Q: The target is a BrnT family toxin from Rhodobacterales: MRFSWDEAKREAVLAKHGIDFVDILPMFAGRLLVIPSHRDEPRWLAIGMVDGLEYAVVFTRRGDELRLISARRAKRNERRHYHAHEP

The starting binder is an antibody Fv: VH: QVQLVQSGPEVKKPGASVKVSCKASGYTLEYHYLSWVRQAPGQGLEWLGWIFPLLGLPNYAQKFQGRVTMTTDTSTSTASMELRSLRSDDTAVYYCARQVYPKEDDDDDDRGIWFDPWGQGTLVTVSS VL: DIQMTQSPVSLSASVGDRVTITCRASQSIFNNLNWYQQKPGRAPKLLIYYASKLHTGGPSRFSGRGSETEFSLTISSLQPEDFATYYCQQLWSTPYTFGQGTKLEIK

Backbone model:
């Protein structure tokens, strides 16, 4: 699986949320809860875990790549839903 | 118009496998979870699992783990469910169904999902 | 797995009647419950999602209530096309289990 992003957006997210897109990529190797994130564009919110913490990542598809748009810590209800879908 | 059109009925012997296909039109198959549900004659509905085609992420109900494989081919907008090691109690109508969500304008954490549309169903009969 | 129990299993009623079907979850599912209608030989059709929200284009005589573990579907004035089997389904956690169904028959 290949990823891309806007470098200026990566820097902005890191400054605002303390989250680097590069460091969040392992989330996609684990269990995900994926929800549509936008009415008019093909965007999704992925909820998953890195190092015992839950994150929420907005992404889209560009060609063969998943393009990361935003990342933050998951909200309380998002965490609740994620853990309710455990096997 | 959003539609799911399934392959025709199948008759199989115990121990065989069956593959049911589901062709999507009117929406982009890879953007939605697709669930598979079955209904034995005169019985209720049983969820087998789902797949998210964009990421190739299946989730199978424990009862079917190891016997079921769900796949998609986005070039033909077709999903498939294969059930192996068939038994007579696998006789059922098998449905595919698209999982749908409200769009993002709901800012609270509560998001409903539902199954719409359903395919027309595929009867699989397993008998010796 | 979350068990969904519907009541009654079957019901006879006349056109114009008000009927209520109930569904109980073995644990809290909050509002993550849907109602489907199924006619013989046909696939299920969504009526109500998120416990109480009517699917777009659905008849206004259908309404859903409840939360947590106790839910109901009410049809305020039965029409001939409403005689069918009704299923609830929880979508809080996988497997997405269904109730056993309620068959609504013409009296």

Where do they meet?

A: The site spans strands and a helical stretch of the toxin. Binder residues carry H: or L: for the heavy or light chain, numbered sequentially along each, and target residues have no prefix.

On the strands, H:Y33 and H:F52 rest against V34, H:Y101 covers I35 and P36, and H:Y31, H:F52 and H:L54 gather around W44. H:E30 forms a salt bridge with R61. On the helical side, L:F30 meets R80, L:W92 lies across R80, H81 and A84, and L:Y96 hydrogen-bonds to H85.

All structures and binding effects described here are computed predictions, not measurements.

Q: The template is the best design so far, initially the starting Fv. What does H:R111F in CDR-H3 do to it?

A: The variant comes out about level in the prediction, so the template stays. Arginine touches I35 and hydrogen-bonds to the backbone of P36. Phenylalanine gives up that bond and lies against I35, E78 and H81, so the added packing may roughly offset the loss.

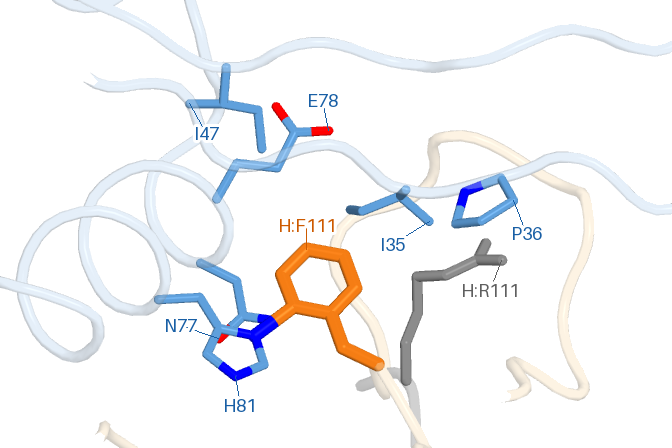
H:R111F near I35, P36, E78 and H81, with the old side chain gray, the new one orange and target residues blue. Dashes in these pictures mark polar contacts in a single prediction; a bond that most other predictions lack is treated as absent in the text.

Q: And H:H32Y in CDR-H1?

A: It falls far behind in the prediction and is dropped. The histidine has no consistent target contact, yet with tyrosine the Fv cannot be placed reliably on the toxin. The contacts do not explain why.

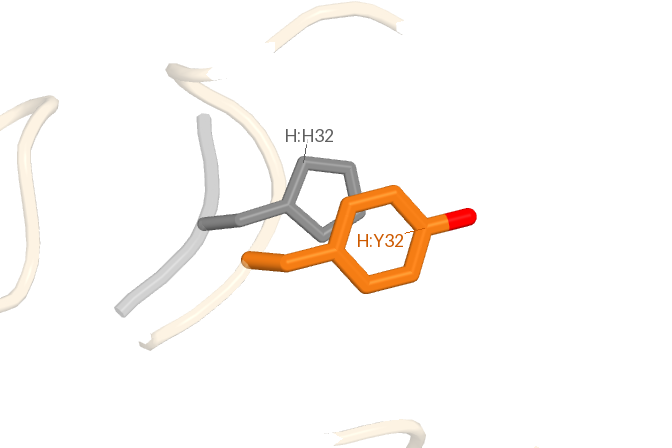
H:H32Y, with no target residue close enough to draw.

Q: What about its neighbor, with H:Y33T?

A: The prediction puts this far behind too. Tyrosine lies against V34 and hydrogen-bonds to its backbone, while the threonine variant has no dependable bound structure. Threonine also has a hydroxyl, but is probably too short to reach the strand. H:Y33 stays.

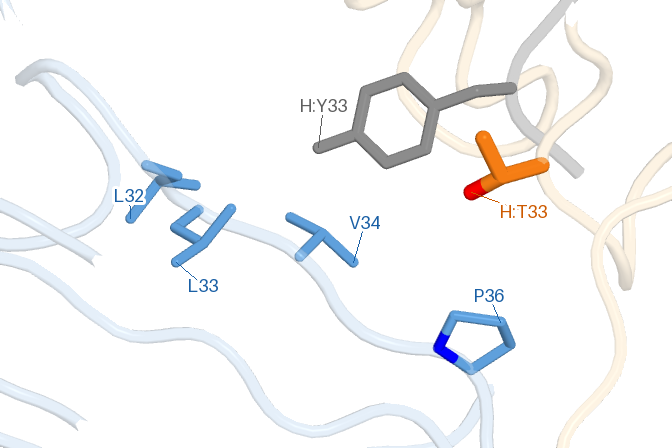
H:Y33T beside L32, L33, V34 and P36.

Q: How does H:D105L in CDR-H3 fare?

A: It comes out far behind in the prediction and is discarded. Aspartate holds no lasting contact with the target, and the variant's placement is uncertain, so no particular bond accounts for the drop. Trading a charge for a hydrophobic side chain might change the loop's shape.

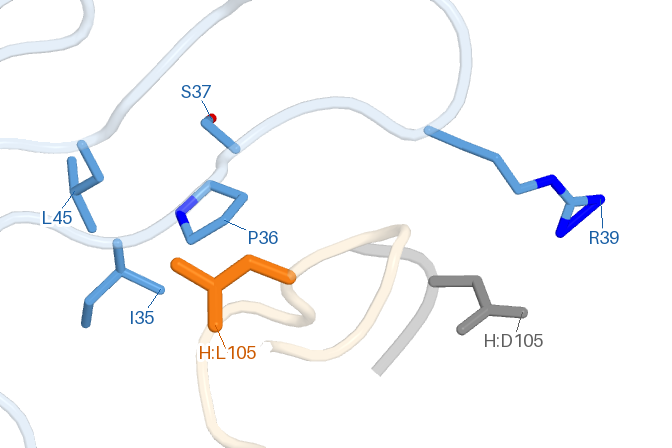
H:D105L laid onto the template's pose, near I35, P36, S37, R39 and L45.

Q: What happens with an edit in each chain, H:L54I/L:Y96S?

A: The pair lands far behind in the prediction, and neither edit is kept. In CDR-H2, H:L54 nestles against W44, F59 and R61, while L:Y96 in CDR-L3 both touches and hydrogen-bonds to H85. No trustworthy complex emerges for the variant. Isoleucine branches nearer the backbone and serine lacks tyrosine's reach, so either could spoil the fit.

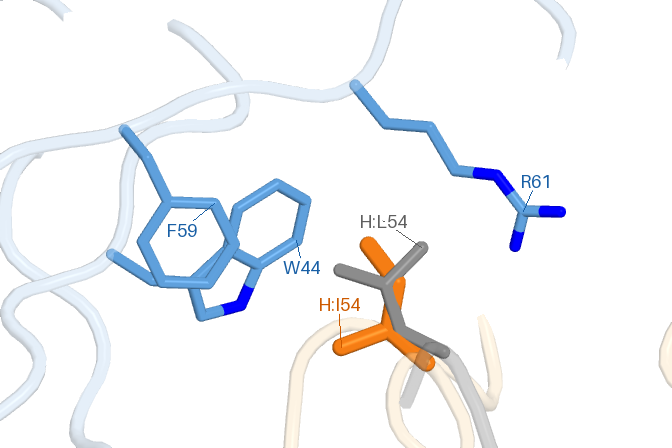
H:L54I with W44, F59 and R61.

Q: And H:D109G in CDR-H3?

A: This comes out ahead in the prediction and becomes the template. The aspartate sits close to E78, putting negative charges together. Glycine has no regular target contact, but neighboring H:D110 gains a hydrogen bond to N77. Relief of repulsion is a likely reason, perhaps helped by a more flexible backbone.

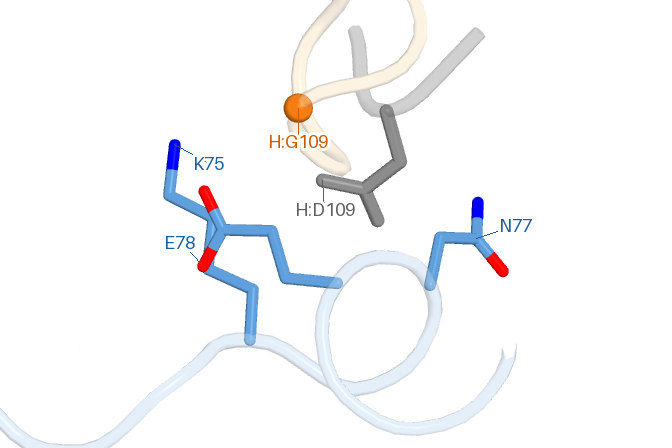
H:D109G near K75, N77 and E78.

Q: What does H:R111F/L:L91S do on that template?

A: It moves ahead in the prediction, and both edits are carried forward. Arginine's bond to the P36 backbone gives way to phenylalanine packing against I35 and H81, a surface that plausibly suits an aromatic ring. In CDR-L3, leucine only grazes H81, and serine only grazes H85.

Nearby, L:S93 gains a hydrogen bond to the A84 backbone and L:T94 settles against H85, while H:K103 loses touch with R39. The smaller serine may let the light-chain loop adjust, but this variant cannot divide the credit between the edits.

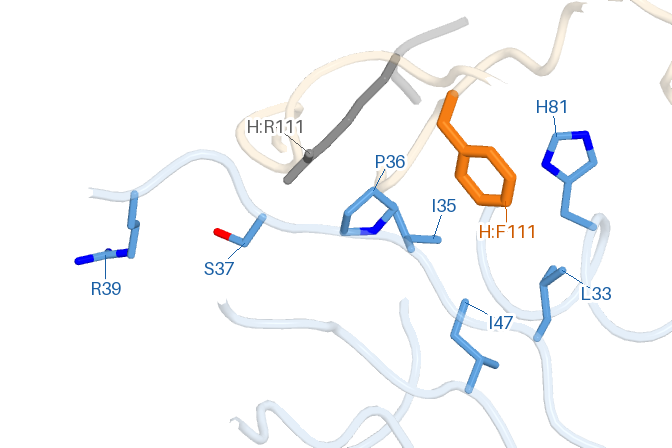
H:R111F among I35, P36, R39 and H81.

Q: How about H:P102E in CDR-H3?

A: The variant comes out far ahead in the prediction and is the new template. Proline just brushes I35, and glutamate has no stable target partner. The new contact is farther along the loop, where H:D110 hydrogen-bonds to H81. The effect therefore looks indirect, perhaps through the loop's shape or charge, and the contacts do not fully explain its size.

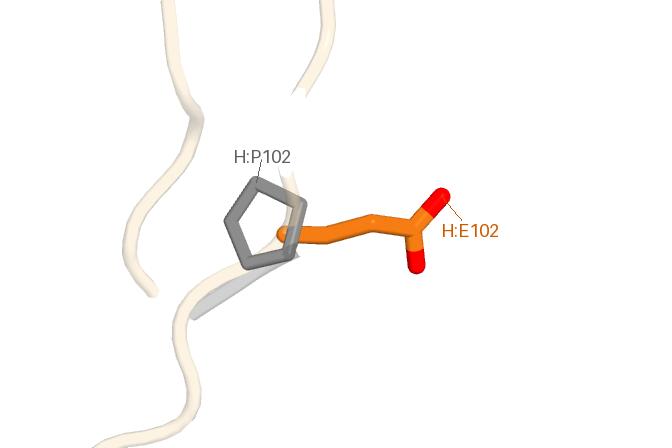
H:P102E, with no target residue within drawing distance.

Q: What comes of H:D110N/L:Y96S?

A: It comes out behind in the prediction, so the template stands. Aspartate touches N77 and bonds to H81, whereas asparagine keeps the N77 contact and bonds there instead. Serine loses tyrosine's packing and hydrogen bond with H85.

H:N59 gains a bond to the H85 backbone, but hydrogen bonds from H:D106 to K75, H:F111 to H81 and L:S93 to A84 disappear. The modelled hold on the helical side seems to loosen, though neither edit can be singled out.

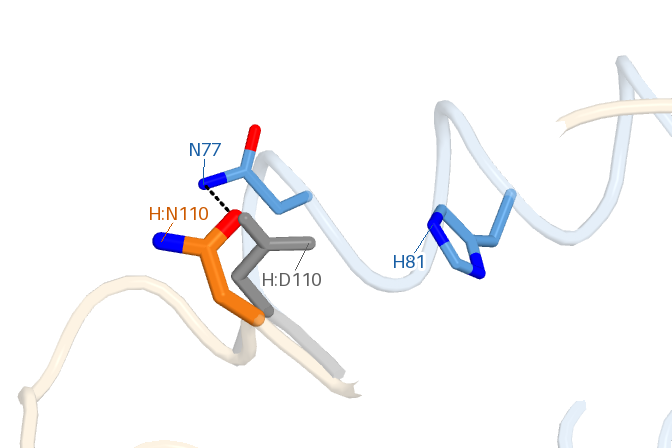
H:D110N beside N77 and H81.

Q: And L:F30Y in CDR-L1?

A: The prediction is essentially unchanged, and the edit is not adopted. Both rings lie against R80, and tyrosine adds a hydrogen bond to it. Such a bond may bring little when both partners could bond to water instead.

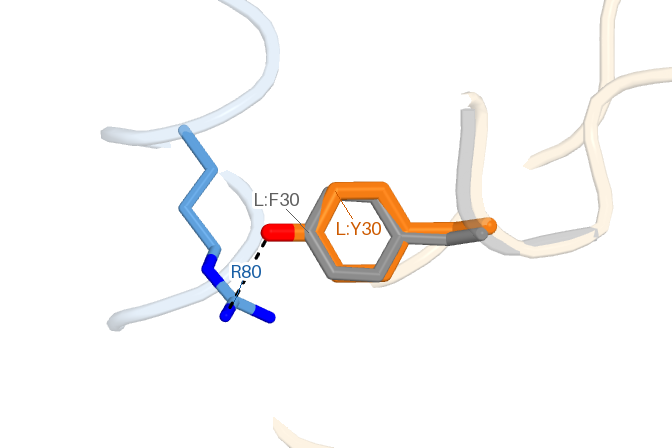
L:F30Y next to R80.

Q: What about H:D107E in CDR-H3?

A: It roughly ties with the template in the prediction and is left out. Either acid makes only glancing contact with K75, so the extra length appears to matter little. H:G109 gains a backbone-to-backbone hydrogen bond with E78, without evident benefit.

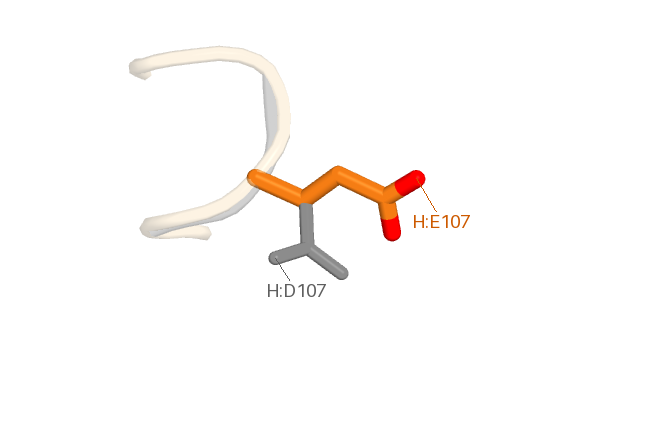
H:D107E, with no target residue near enough to show.

Q: How does H:H32Y behave on the present template?

A: Here it comes out about even in the prediction, and histidine stays. Histidine still has no regular partner, while tyrosine reaches P36 and H38. The backbone bond between H:G109 and E78 appears, and L:T94 loses its contact with H85. The same edit is very costly in the starting design, so its effect evidently depends on the rest of the binder.

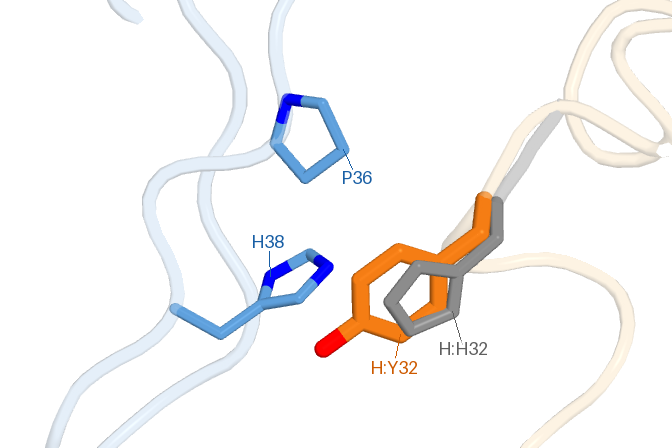
H:H32Y beside P36 and H38.

Q: What does H:E102L/L:F30Y give?

A: This pair falls behind in the prediction and is set aside. Neither glutamate nor leucine contacts the target consistently. Tyrosine rests on R80 as phenylalanine does, this time without a hydrogen bond. H:D108 gains contact with N77, and H:D106 loses its backbone bond to K75.

Since L:F30Y alone is neutral, H:E102L is the likelier cause. That suggests glutamate offers something beyond the removal of proline, possibly its charge or its ease in water.

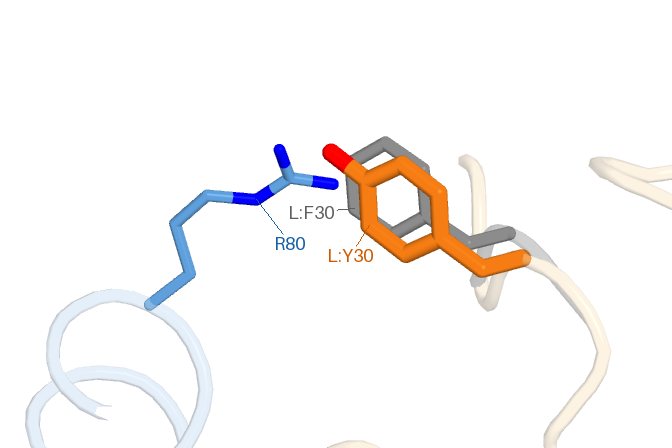
L:F30Y with R80.

Q: And H:H32Y/H:D107E together?

A: They finish about level in the prediction, as each does alone on this template, and are not retained. Tyrosine adds contact with P36, and glutamate skims K75 just as aspartate does. H:Y31 now touches H38 and H:G109 bonds to the E78 backbone, but H:K103 comes close to the likewise positive R39. These changes may cancel, or each may simply be minor.

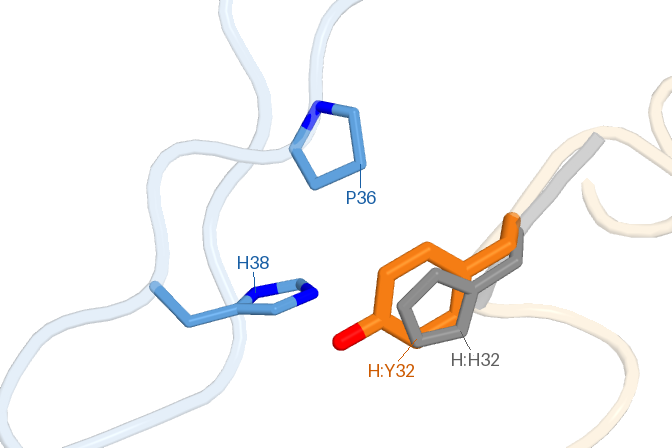
H:H32Y near P36 and H38.

Q: What happens with H:F111Y?

A: The prediction places it behind, so phenylalanine remains. Phenylalanine packs against I35 and H81, and its backbone hydrogen-bonds to H81. Tyrosine keeps only the I35 contact. The added hydroxyl may be hard to accommodate, shifting the residue away from H81.

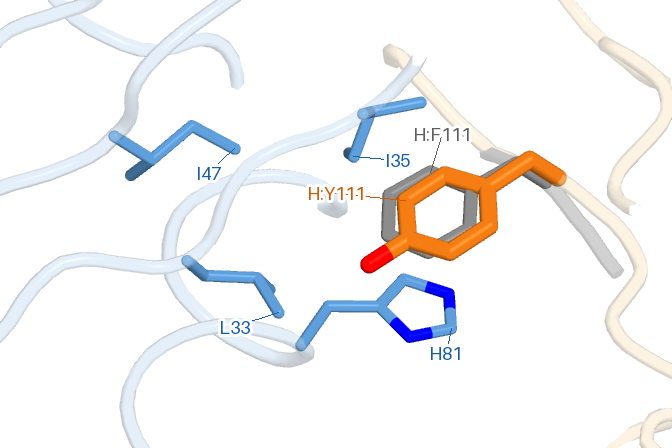
H:F111Y among L33, I35, I47 and H81.

Q: And H:F111R?

A: It comes out far behind in the prediction and is rejected. Arginine keeps I35 but loses both interactions with H81. Along the loop, H:D106 loses its bond to K75, and H:D108 loses its salt bridge with R76 and its backbone bond with N77.

This isolates the value of phenylalanine in the present template. Because the two residues are about level in the starting design, the ring probably supports a loop arrangement that depends on the other retained edits.

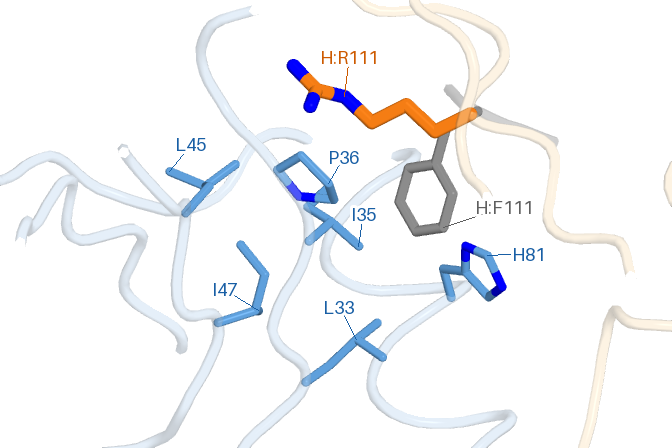
H:F111R among L33, I35, P36, L45, I47 and H81.

Q: Which design is best overall?

A: The one carrying H:P102E/H:D109G/H:R111F/L:L91S, which comes out far ahead of the start in the prediction and has a confidently modelled interface.

Its sequence is: VH: QVQLVQSGPEVKKPGASVKVSCKASGYTLEYHYLSWVRQAPGQGLEWLGWIFPLLGLPNYAQKFQGRVTMTTDTSTSTASMELRSLRSDDTAVYYCARQVYEKEDDDDGDFGIWFDPWGQGTLVTVSS VL: DIQMTQSPVSLSASVGDRVTITCRASQSIFNNLNWYQQKPGRAPKLLIYYASKLHTGGPSRFSGRGSETEFSLTISSLQPEDFATYYCQQSWSTPYTFGQGTKLEIK

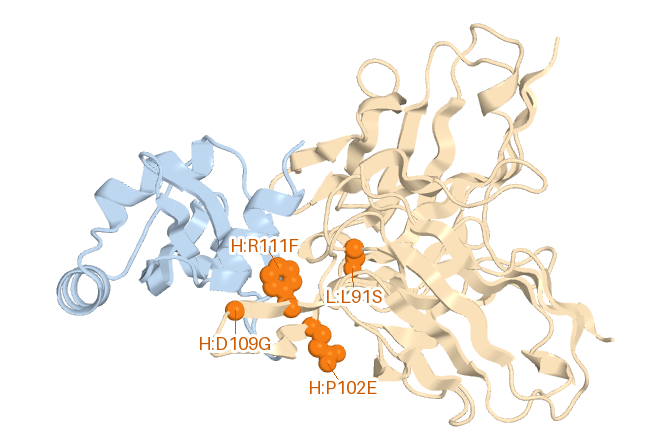
The whole final complex, with the target pale blue, the binder pale orange and side chains that differ from the start as orange spheres.

Q: What does this target want from a binder?

A: The predictions favor aromatic and hydrophobic side chains over the strands: H:Y31 and H:L54 at W44, H:Y33 and H:F52 at V34, H:L55 at L66, and H:Y101 at I35 and P36, with acidic H:E30 facing R61. Of these, only H:Y33 is tested alone, so the case for the rest lies mainly in their modelled contacts.

Between strand and helix, they favor H:F111, spanning I35 and H81. The same loop does best with glutamate at H:E102 and a small, uncharged H:G109, while H:D108 pairs with R76 and H:D110 bonds to H81. The light chain covers R80 through H85 with the rings of L:F30, L:W92 and L:Y96, backed by hydrogen bonds from L:S93 and L:T94 to A84.

They disfavor an acid beside E78, tyrosine or arginine in place of H:F111 in the final loop, threonine for H:Y33, and leucine for H:D105 or, probably, H:E102. Both variants containing L:Y96S fall behind, although neither isolates it. Extra contacts around R80 or H38 bring no clear predicted gain, while every variant that moves ahead changes how CDR-H3 meets the helix.